# A nanobody interface on a MoaD/ThiS family protein

The target was a MoaD/ThiS family protein from Thermoprotei, with the sequence: MRVCIKFLGNLAELLGSEVCLELSRCSSIAEVMWSLIKEKNVPVVPEHLIFLSGGKSVSPEDSICRFNELYVIRTLQGG

The starting binder was a 122-residue nanobody (VHH): QVQLVESGGGSVQAGGSLRLSCAASGSISGIDSMGWYRQAPGKQRELVAAIAPGDILIYADFVKGRFTISRDNAKNTVYLQMNSLKPEDTAVYYCKAGRSRDPYDPLVIPYWGQGTQVTVSS

Folding the sequences together gives this model.
């Protein structure tokens, strides 16, 4: 299953503006983000990220397959 | 303590194909990712394709469906099938393996092969 994630702001410089992944199962957003963070060796953790779909914040514990489009921003300026 | 042996590099004309292989041996317990990076002269090493932790496949944007990563778990070997090769694909291709010590720690211990040259002539 293919999922594409859009990174905004300084995250785009670290991870790329869009990353597309092929998944063998519907993992949580947090699980997918940990895999990507580790592969790219980027100094972030999912707890410092906000996930958005349809203009609303979504939980990192949700299955990534529930969303047609996922945007990610960093919380460097607070929540 | 982890050895990565690459093979399959070489010279090919544009439009051609190559298949890279990377076999891992030694203390491979805990290796949870394998993939391919490349470096052209004067450029930074860049991701080409990887099988990341959780069996997530990642491809660089420049691949555009031309390359396919796969693996044979019984042989601890990862493959990169490269089709429709272009002169800009000319680089040294490095196999990388990663060991995560903790699922909640971003620290990954990387292991690198010696690299295999891929040269694509017009």
């Amino acid at each position: 299953m293919r999922v594409c994630i859009k990174f905004l702001g300084n995250l785009a410089e670290l991870l790329g503006s869009e990353v597309c992944l092929e998944l063998s199962r519907c993992s949580s957003i947090a699980e997918v983000m940990w895999s990507l963070i580790k592969e790219k060796n980027v100094p972030v953790v999912p707890e410092h990220l906000i996930f958005l779909s349809g203009g609303k914040s979504v939980s990192p514990e949700d299955s990534i397959c529930r969303f047609n489009e996922l945007y990610v921003i960093r919380t460097l300026q607070g929540g | 303590q982890v050895q990565l042996v690459e093979s399959g590099g070489g010279s090919v004309q544009a439009g051609g194909s190559l298949r890279l292989s990377c076999a891992a041996s030694g203390s491979i317990s805990g290796i949870d990712s394998m993939g391919w990076y490349r470096q052209a002269p004067g450029k930074q090493r860049e991701l080409v394709a990887a099988i990341a932790p959780g069996d997530i496949l990642i491809y660089a944007d420049f691949v555009k469906g031309r390359f396919t990563i796969s693996r044979d778990n019984a042989k601890n070997t990862v493959y990169l099938q490269m089709n429709s090769l272009k002169p800009e694909d000319t680089a040294v291709y490095y196999c990388k393996a990663g060991r995560s010590r903790d699922p909640y720690d971003p620290l990954v211990i990387p292991y690198w092969g010696q690299g295999t040259q891929v040269t694509v002539s017009s």

The site comprised a target helix spanning E31 to E39, a strand from C20 to L23, and the adjoining loops. The nanobody's CDR2 lay against the strand and helix, its CDR3 met target W34, K38 and V45, and its Y37 and K96 hydrogen-bonded to target E39. Residues are numbered sequentially along each chain, not by an antibody scheme.

All structures and binding effects were predicted by computation, and none was measured. Each mutant carried substitutions in the nanobody and was compared with the parent sequence, the best design up to that point.

## The helix face and its surroundings

The first mutant combined S33→N, P53→I and G98→T. S33 had grazed target E39, the backbone of P53 had hydrogen-bonded to target S35, and G98 had no lasting contact. Predicted binding was improved, and the mutant became the parent sequence. N33 hydrogen-bonded to target E39 and the S35 backbone, while binder D32 gained a salt bridge to target K38. I53 made no lasting contact and T98 only brushed K38, so the longer polar side chain at 33 was the likeliest contributor.

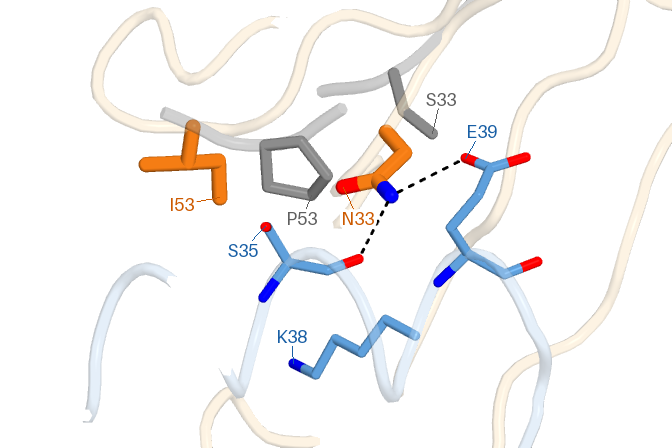
S33→N and P53→I beside target S35, K38 and E39, with old side chains in gray, new ones in orange and target residues in blue. Each close-up shows one of several predicted models, with close polar atoms joined by dashes; the text follows the consensus of the predictions, so the two can differ.

G54→R, S100→H and V108→I altered a glycine near target S24 and R25, a serine hydrogen-bonded to target K38, and a valine resting on target K38 and N41. The result was a large predicted loss, and the parent was kept. No reliable complex was obtained; arginine close to target R25 may have been repelled.

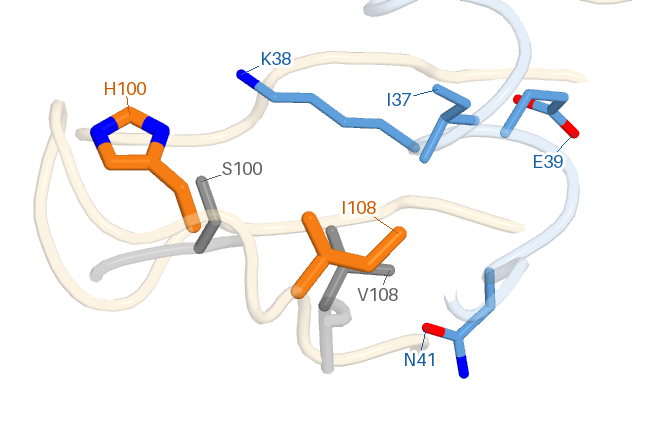
V108→I and S100→H with target I37, K38, E39 and N41.

In Y104→R with L107→Y, the original tyrosine had lain against target W34, and the leucine had just reached target N41. Predicted binding was essentially unchanged, so neither substitution was retained. R104 formed a salt bridge with target E47 and Y107 remained peripheral. The new charge pair possibly offset the loss of aromatic packing and of binder P103's backbone hydrogen bond to target K38.

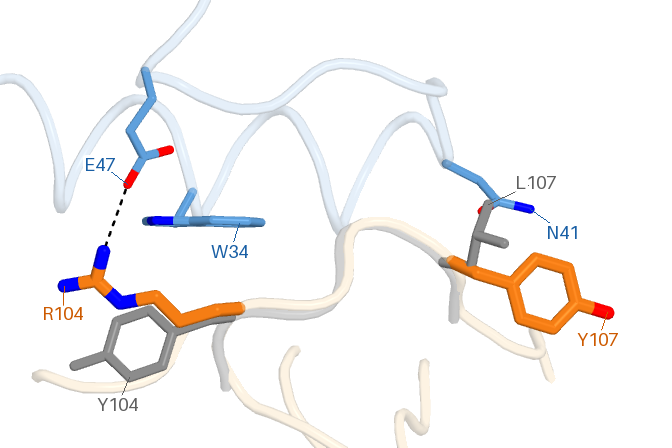
Y104→R and L107→Y with target W34, N41 and E47.

T98→F, P106→G and V108→P followed. T98 had skimmed target K38, P106 had packed against target W34 and V45, and V108 had made a backbone hydrogen bond to target N41. This mutant was predicted to bind more weakly and was set aside. F98 packed on target K38 and E39, but G106 lost its contacts, and P108, having no amide hydrogen, no longer bonded to N41. The D32 salt bridge and the bond from N33 to target S35 also disappeared, and these losses probably outweighed the added packing.

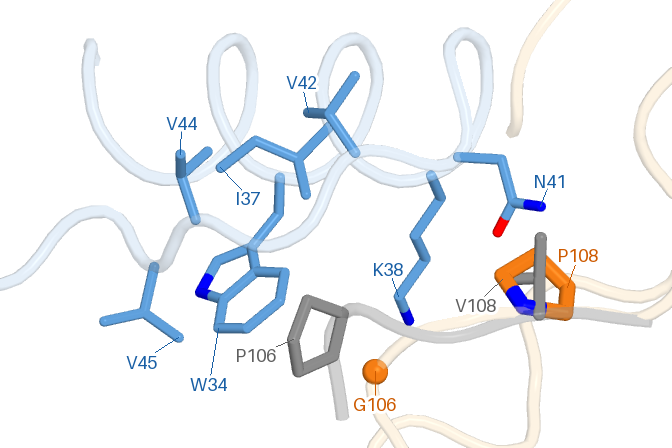
P106→G and V108→P with target W34, K38, N41 and V45.

## The strand edge and the CDR3 contacts

I56→Y, L57→I and V108→Y changed an isoleucine nestled among target L23, E31, V32 and S35, a leucine paired backbone to backbone with target E22, and the valine beside target K38 and N41. Predicted binding was sharply reduced, and the parent stood. The mutant could not be placed with confidence, perhaps because tyrosine was too bulky at 56 or 108.

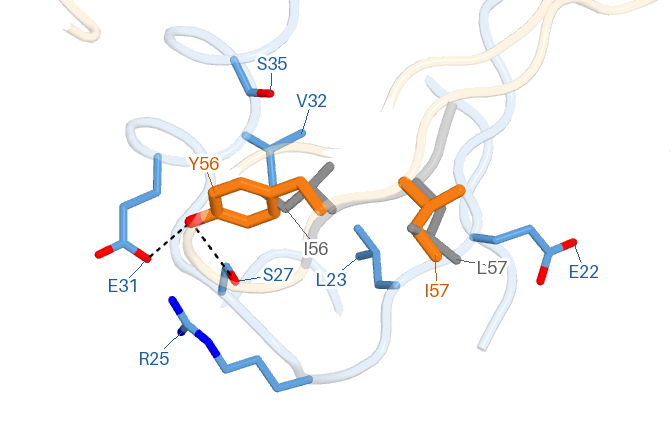
I56→Y and L57→I with target E22, L23, E31, V32 and S35.

The mutant bearing N33→H, S100→W and Y104→I replaced residues that had contacted target S35 and E39, K38, and W34, respectively. It underperformed badly in silico and was dropped. Its binding mode was unresolved, but rings at 33 and 100 may have been poor replacements for compact hydrogen-bonding groups.

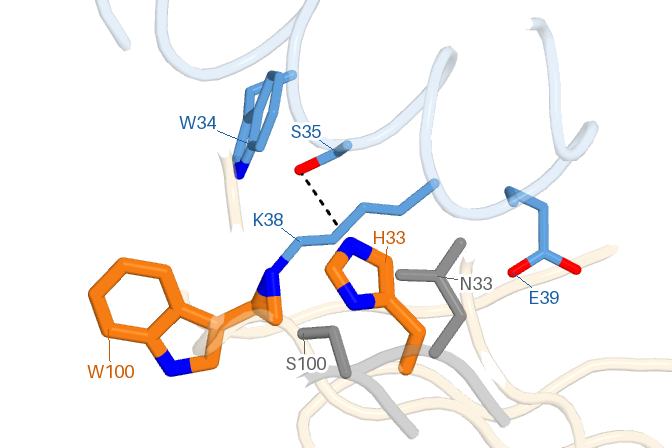
N33→H and S100→W with target W34, S35, K38 and E39.

D55→E was paired with P106→G. D55 had lightly touched target E22 and S24, whereas P106 had rested on target W34 and V45. A large predicted loss left the parent in place. No dependable structure emerged; glycine at 106 presumably removed packing and loosened CDR3, although E55 may also have mattered.

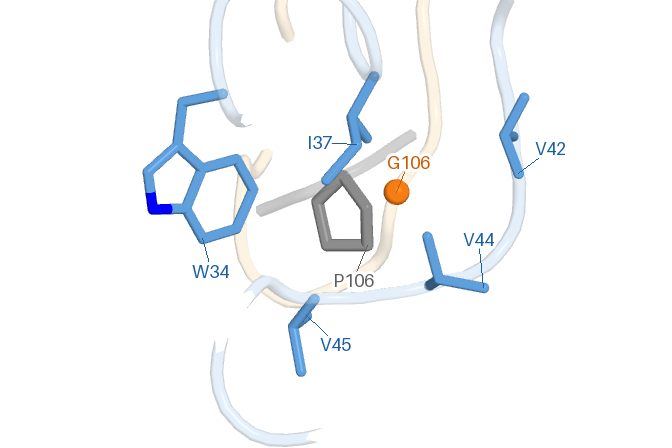
P106→G with target W34, I37, V42, V44 and V45.

G54→L, D55→L and K96→R affected the CDR2 residues bordering target S24 and the lysine that bound target E39 through both a salt bridge and its backbone. The mutant was predicted to bind far more weakly and was discarded, with no credible docking. Arginine kept the charge but possibly not the geometry of lysine, and the leucines may have suited this polar loop poorly.

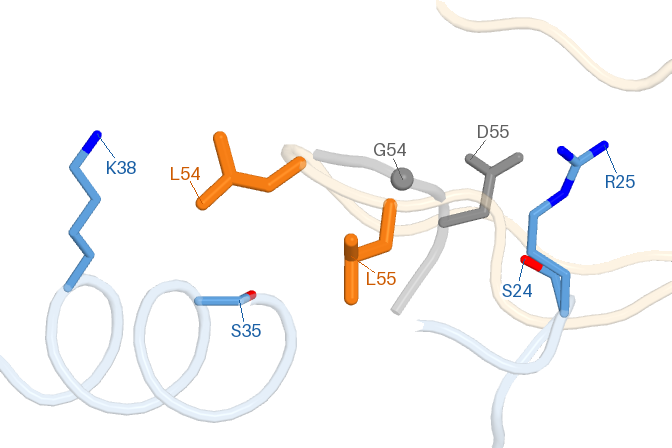
D55→L and G54→L with target S24, R25, S35 and K38.

Within CDR3, P103→T, P106→Q and V108→I replaced a proline whose backbone bonded to target K38, the proline on target W34 and V45, and the valine against target K38 and N41. Predicted binding fell steeply, and the parent was retained. The complex was uncertain, conceivably because the loop had lost the rigidity of both prolines.

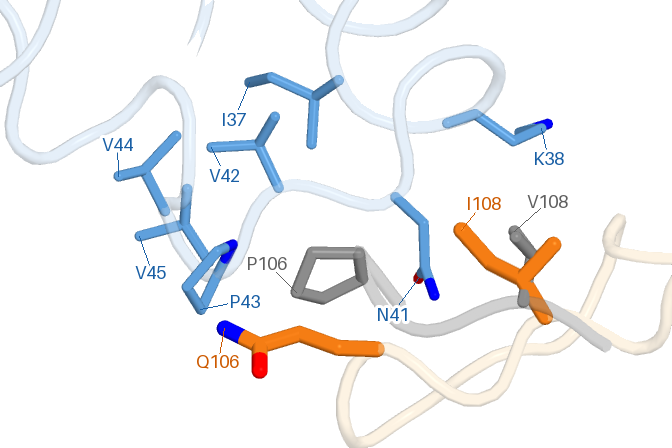
P106→Q and V108→I with target K38, N41, V42 and V45.

## The CDR2 turn and neighbouring contacts

G54→Y and L57→K changed the glycine that skirted target S24 and R25 and the leucine that packed and paired with target E22. This mutant outperformed the parent in silico and replaced it. Y54 packed against target E31, K57 preserved the backbone pairing, and binder D55 now hydrogen-bonded to target S24. The tyrosine probably added surface and settled the turn. Lysine may also have complemented the acidic E22, though no salt bridge was seen.

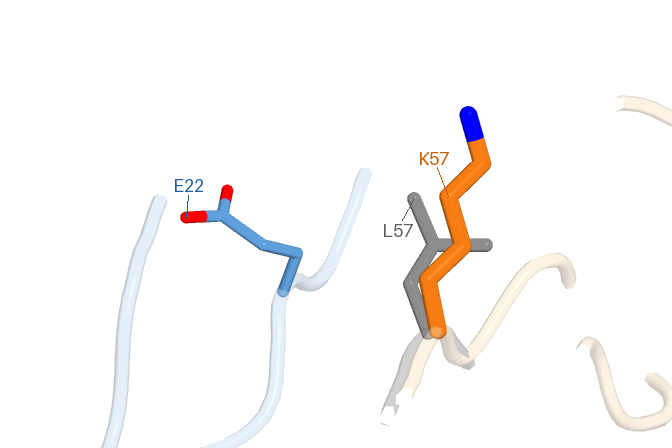
L57→K beside target E22.

N33→S, Y54→G and T98→E were applied where N33 bonded to target S35 and E39, Y54 lay on target E31, and T98 grazed target K38. The predicted loss was large, and the parent was kept. No trustworthy arrangement was found. The reversions at 33 and 54 removed contacting groups, and E98 may have brought negative charge too near target E39.

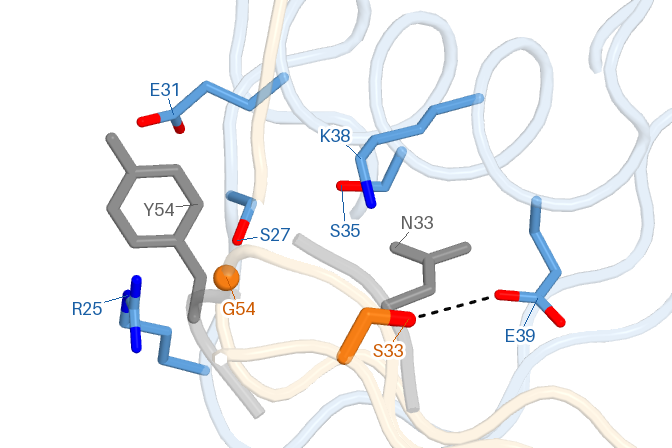
N33→S and Y54→G with target E31, S35, K38 and E39.

Y54→R with I58→P replaced the ring on target E31 and an isoleucine packed against target L21, L36 and E39. Predicted binding was greatly reduced, so the mutant was rejected. Its position on the target was unclear, but proline could have distorted the paired strand while giving up hydrophobic contact.

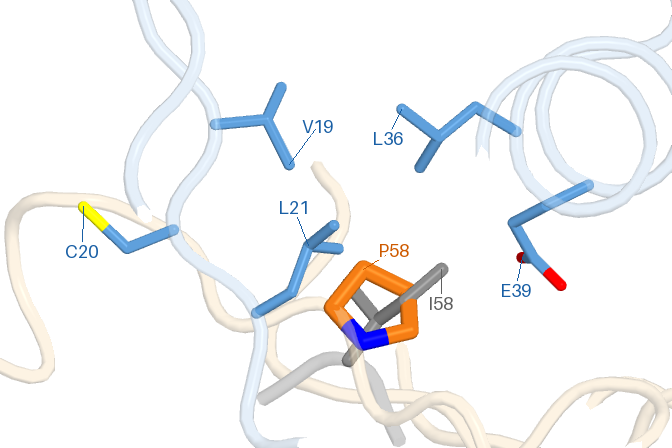
I58→P with target C20, L21, L36 and E39.

K57→M and P106→E involved the lysine paired with target E22 and the proline against target W34, V44 and V45. The mutant fell far short of the parent in silico and was not pursued. No convincing complex was modelled; a carboxylate on that nonpolar patch was a plausible cause.

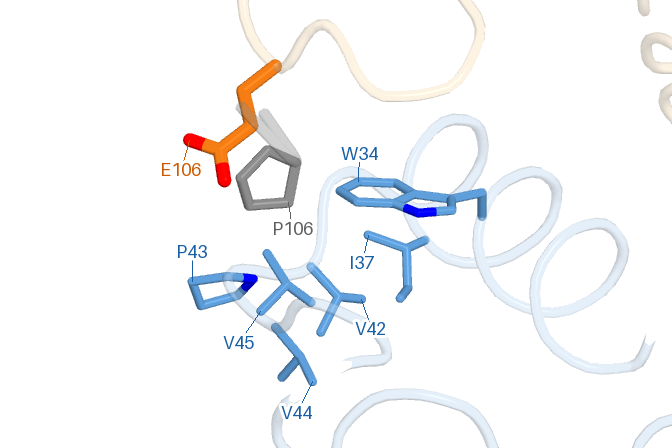
P106→E with target W34, V42, P43, V44 and V45.

Y54→G and K57→L restored the earlier residues facing target E31 and E22, while P103→K altered a proline then only brushing target W34. The mutant was predicted to bind much more weakly, and the parent remained. G54 no longer reached E31, binder D55 lost target S24, and binder I56 lost target L21, although L57 still paired with E22 and the K103 backbone bonded to target K38. This supported the value of Y54 and K57 together, but the lost proline may have shared responsibility.

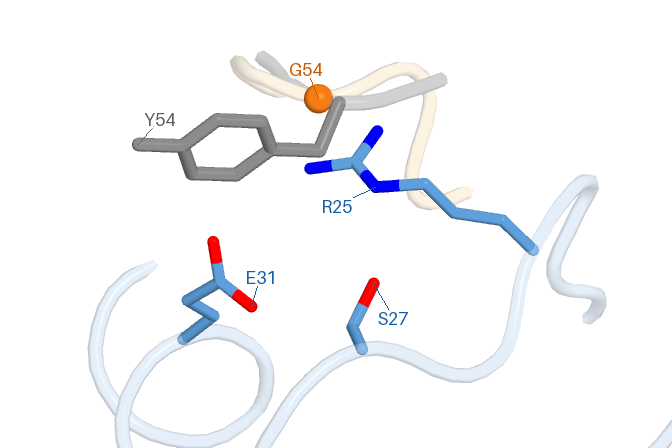
Y54→G with target R25, S27 and E31.

## The nonpolar patches and the helix end

I56→K and L107→H changed the isoleucine among target L21, L23, V32 and S35 and the leucine at the fringe of target N41. There was a large predicted loss, and neither was carried forward. The binding geometry remained undetermined, but placing a charge among aliphatic side chains was probably costly.

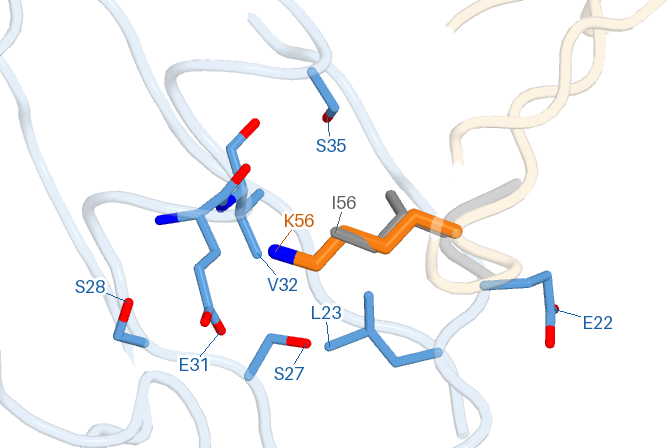
I56→K, laid onto the parent's pose, with target L23, E31, V32 and S35.

In I58→V, P106→V and L107→F, the original residues had contacted target L21, L36 and E39, then W34, V44 and V45, and, marginally, N41. Predicted binding dropped markedly, leaving the parent unchanged. Without a reliable model, the size of this effect was unexplained, since all the replacements were nonpolar.

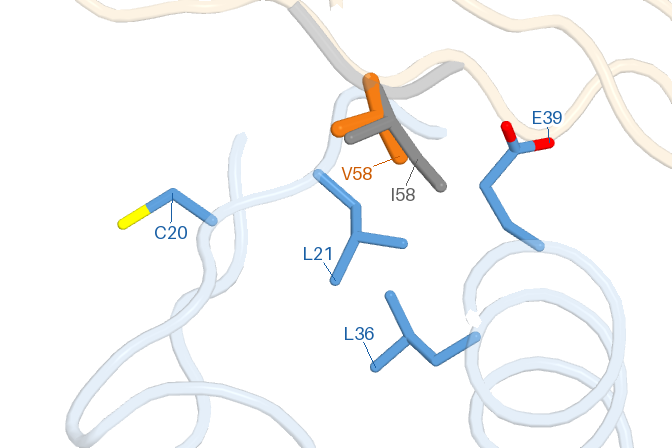
I58→V, laid onto the parent's pose, with target L21, L36 and E39.

N33→R, Y104→D and V108→I replaced the asparagine bonded to target S35 and E39, a tyrosine now only skimming target W34 and V45, and the valine on target K38 and N41. The mutant underperformed severely in silico and was abandoned. It had no well-defined placement; arginine may have been too long for the space at 33. Every mutant containing I108 had fared similarly, though none isolated it.

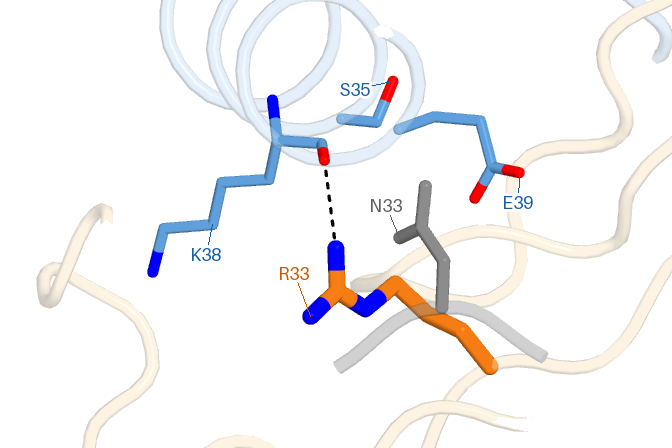
N33→R with target S35, K38 and E39.

I53→P, Y59→L and P106→W altered an isoleucine without lasting contact, a tyrosine against target E22, and the proline on target W34, V44 and V45. The mutant was predicted to bind more tightly and became the parent sequence. P53 stayed clear of the target and L59 kept the E22 contact, while W106 packed against target N41, V42 and P43. Binder I58 gained target S35, and I56 lost target L21. The broad indole surface on the loop beyond the helix was the most evident source of the predicted gain, though it was not tested alone.

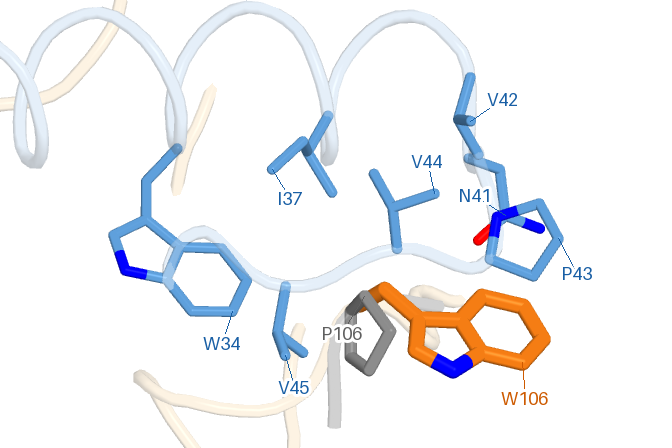
P106→W with target W34, N41, V42, P43 and V45.

I56→P was combined with D105→G. I56 had packed among target L23, S27, E31, V32 and S35, whereas D105 had only glanced off target W34 and K38. Predicted binding was strongly reduced, and the parent was retained. No confident complex resulted; proline may have disrupted CDR2 packing, and glycine may have slackened CDR3.

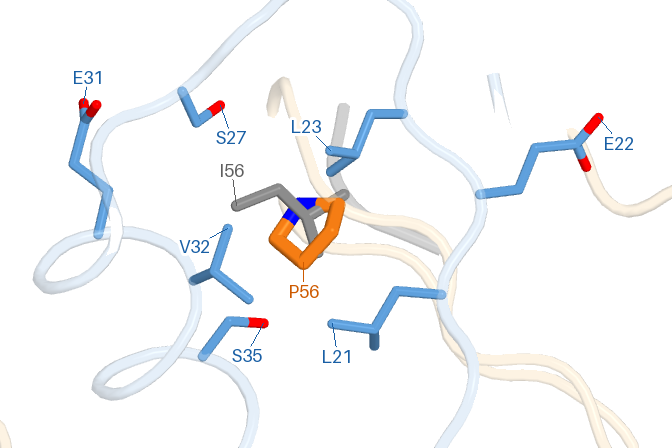
I56→P with target L23, S27, E31, V32 and S35.

## The interface as a whole

The best design carried S33→N, G54→Y, L57→K, Y59→L, G98→T and P106→W, with proline restored at 53. Its modelled interface was confident, and it far outperformed the starting nanobody in silico.

Its sequence was: QVQLVESGGGSVQAGGSLRLSCAASGSISGIDNMGWYRQAPGKQRELVAAIAPYDIKILADFVKGRFTISRDNAKNTVYLQMNSLKPEDTAVYYCKATRSRDPYDWLVIPYWGQGTQVTVSS

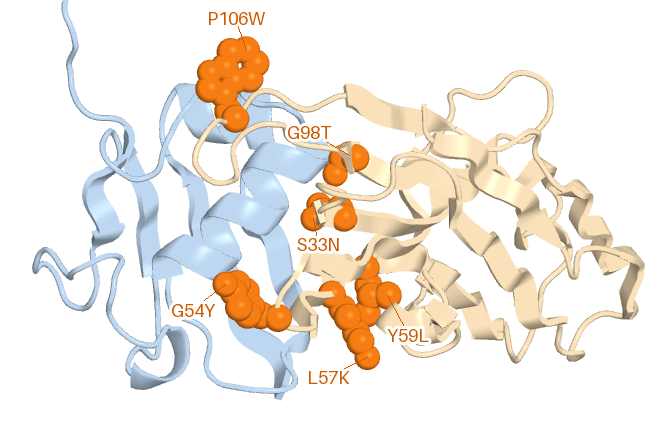
The final complex, with the target in pale blue, the binder in pale orange and side chains differing from the start as orange spheres.

Because substitutions always came in groups, preferences at single positions remained inferences. On the helix, the predictions favored polar partners: binder N33, Y37 and K96 for target E39, and binder D32, S100 and the CDR3 backbone for target K38. Along the strand, they favored backbone pairing between binder position 57 and target E22, flanked by isoleucines at 56 and 58 to cover target L23, V32, L21 and L36. At the edges, they favored aromatic side chains, with binder Y54 on target R25 and E31 and binder W106 on target N41 to P43, supported by V108 against target K38 and N41.

The predictions disfavored mutants with lysine, tyrosine or proline at binder position 56, valine or proline at 58, bulky residues at 33 or 100, any tested replacement of V108, or glycine, valine, glutamine or glutamate at 106. Overall, they favored keeping the polar contacts on the helix and the aliphatic packing beside the strand, and adding aromatic surface at the rim.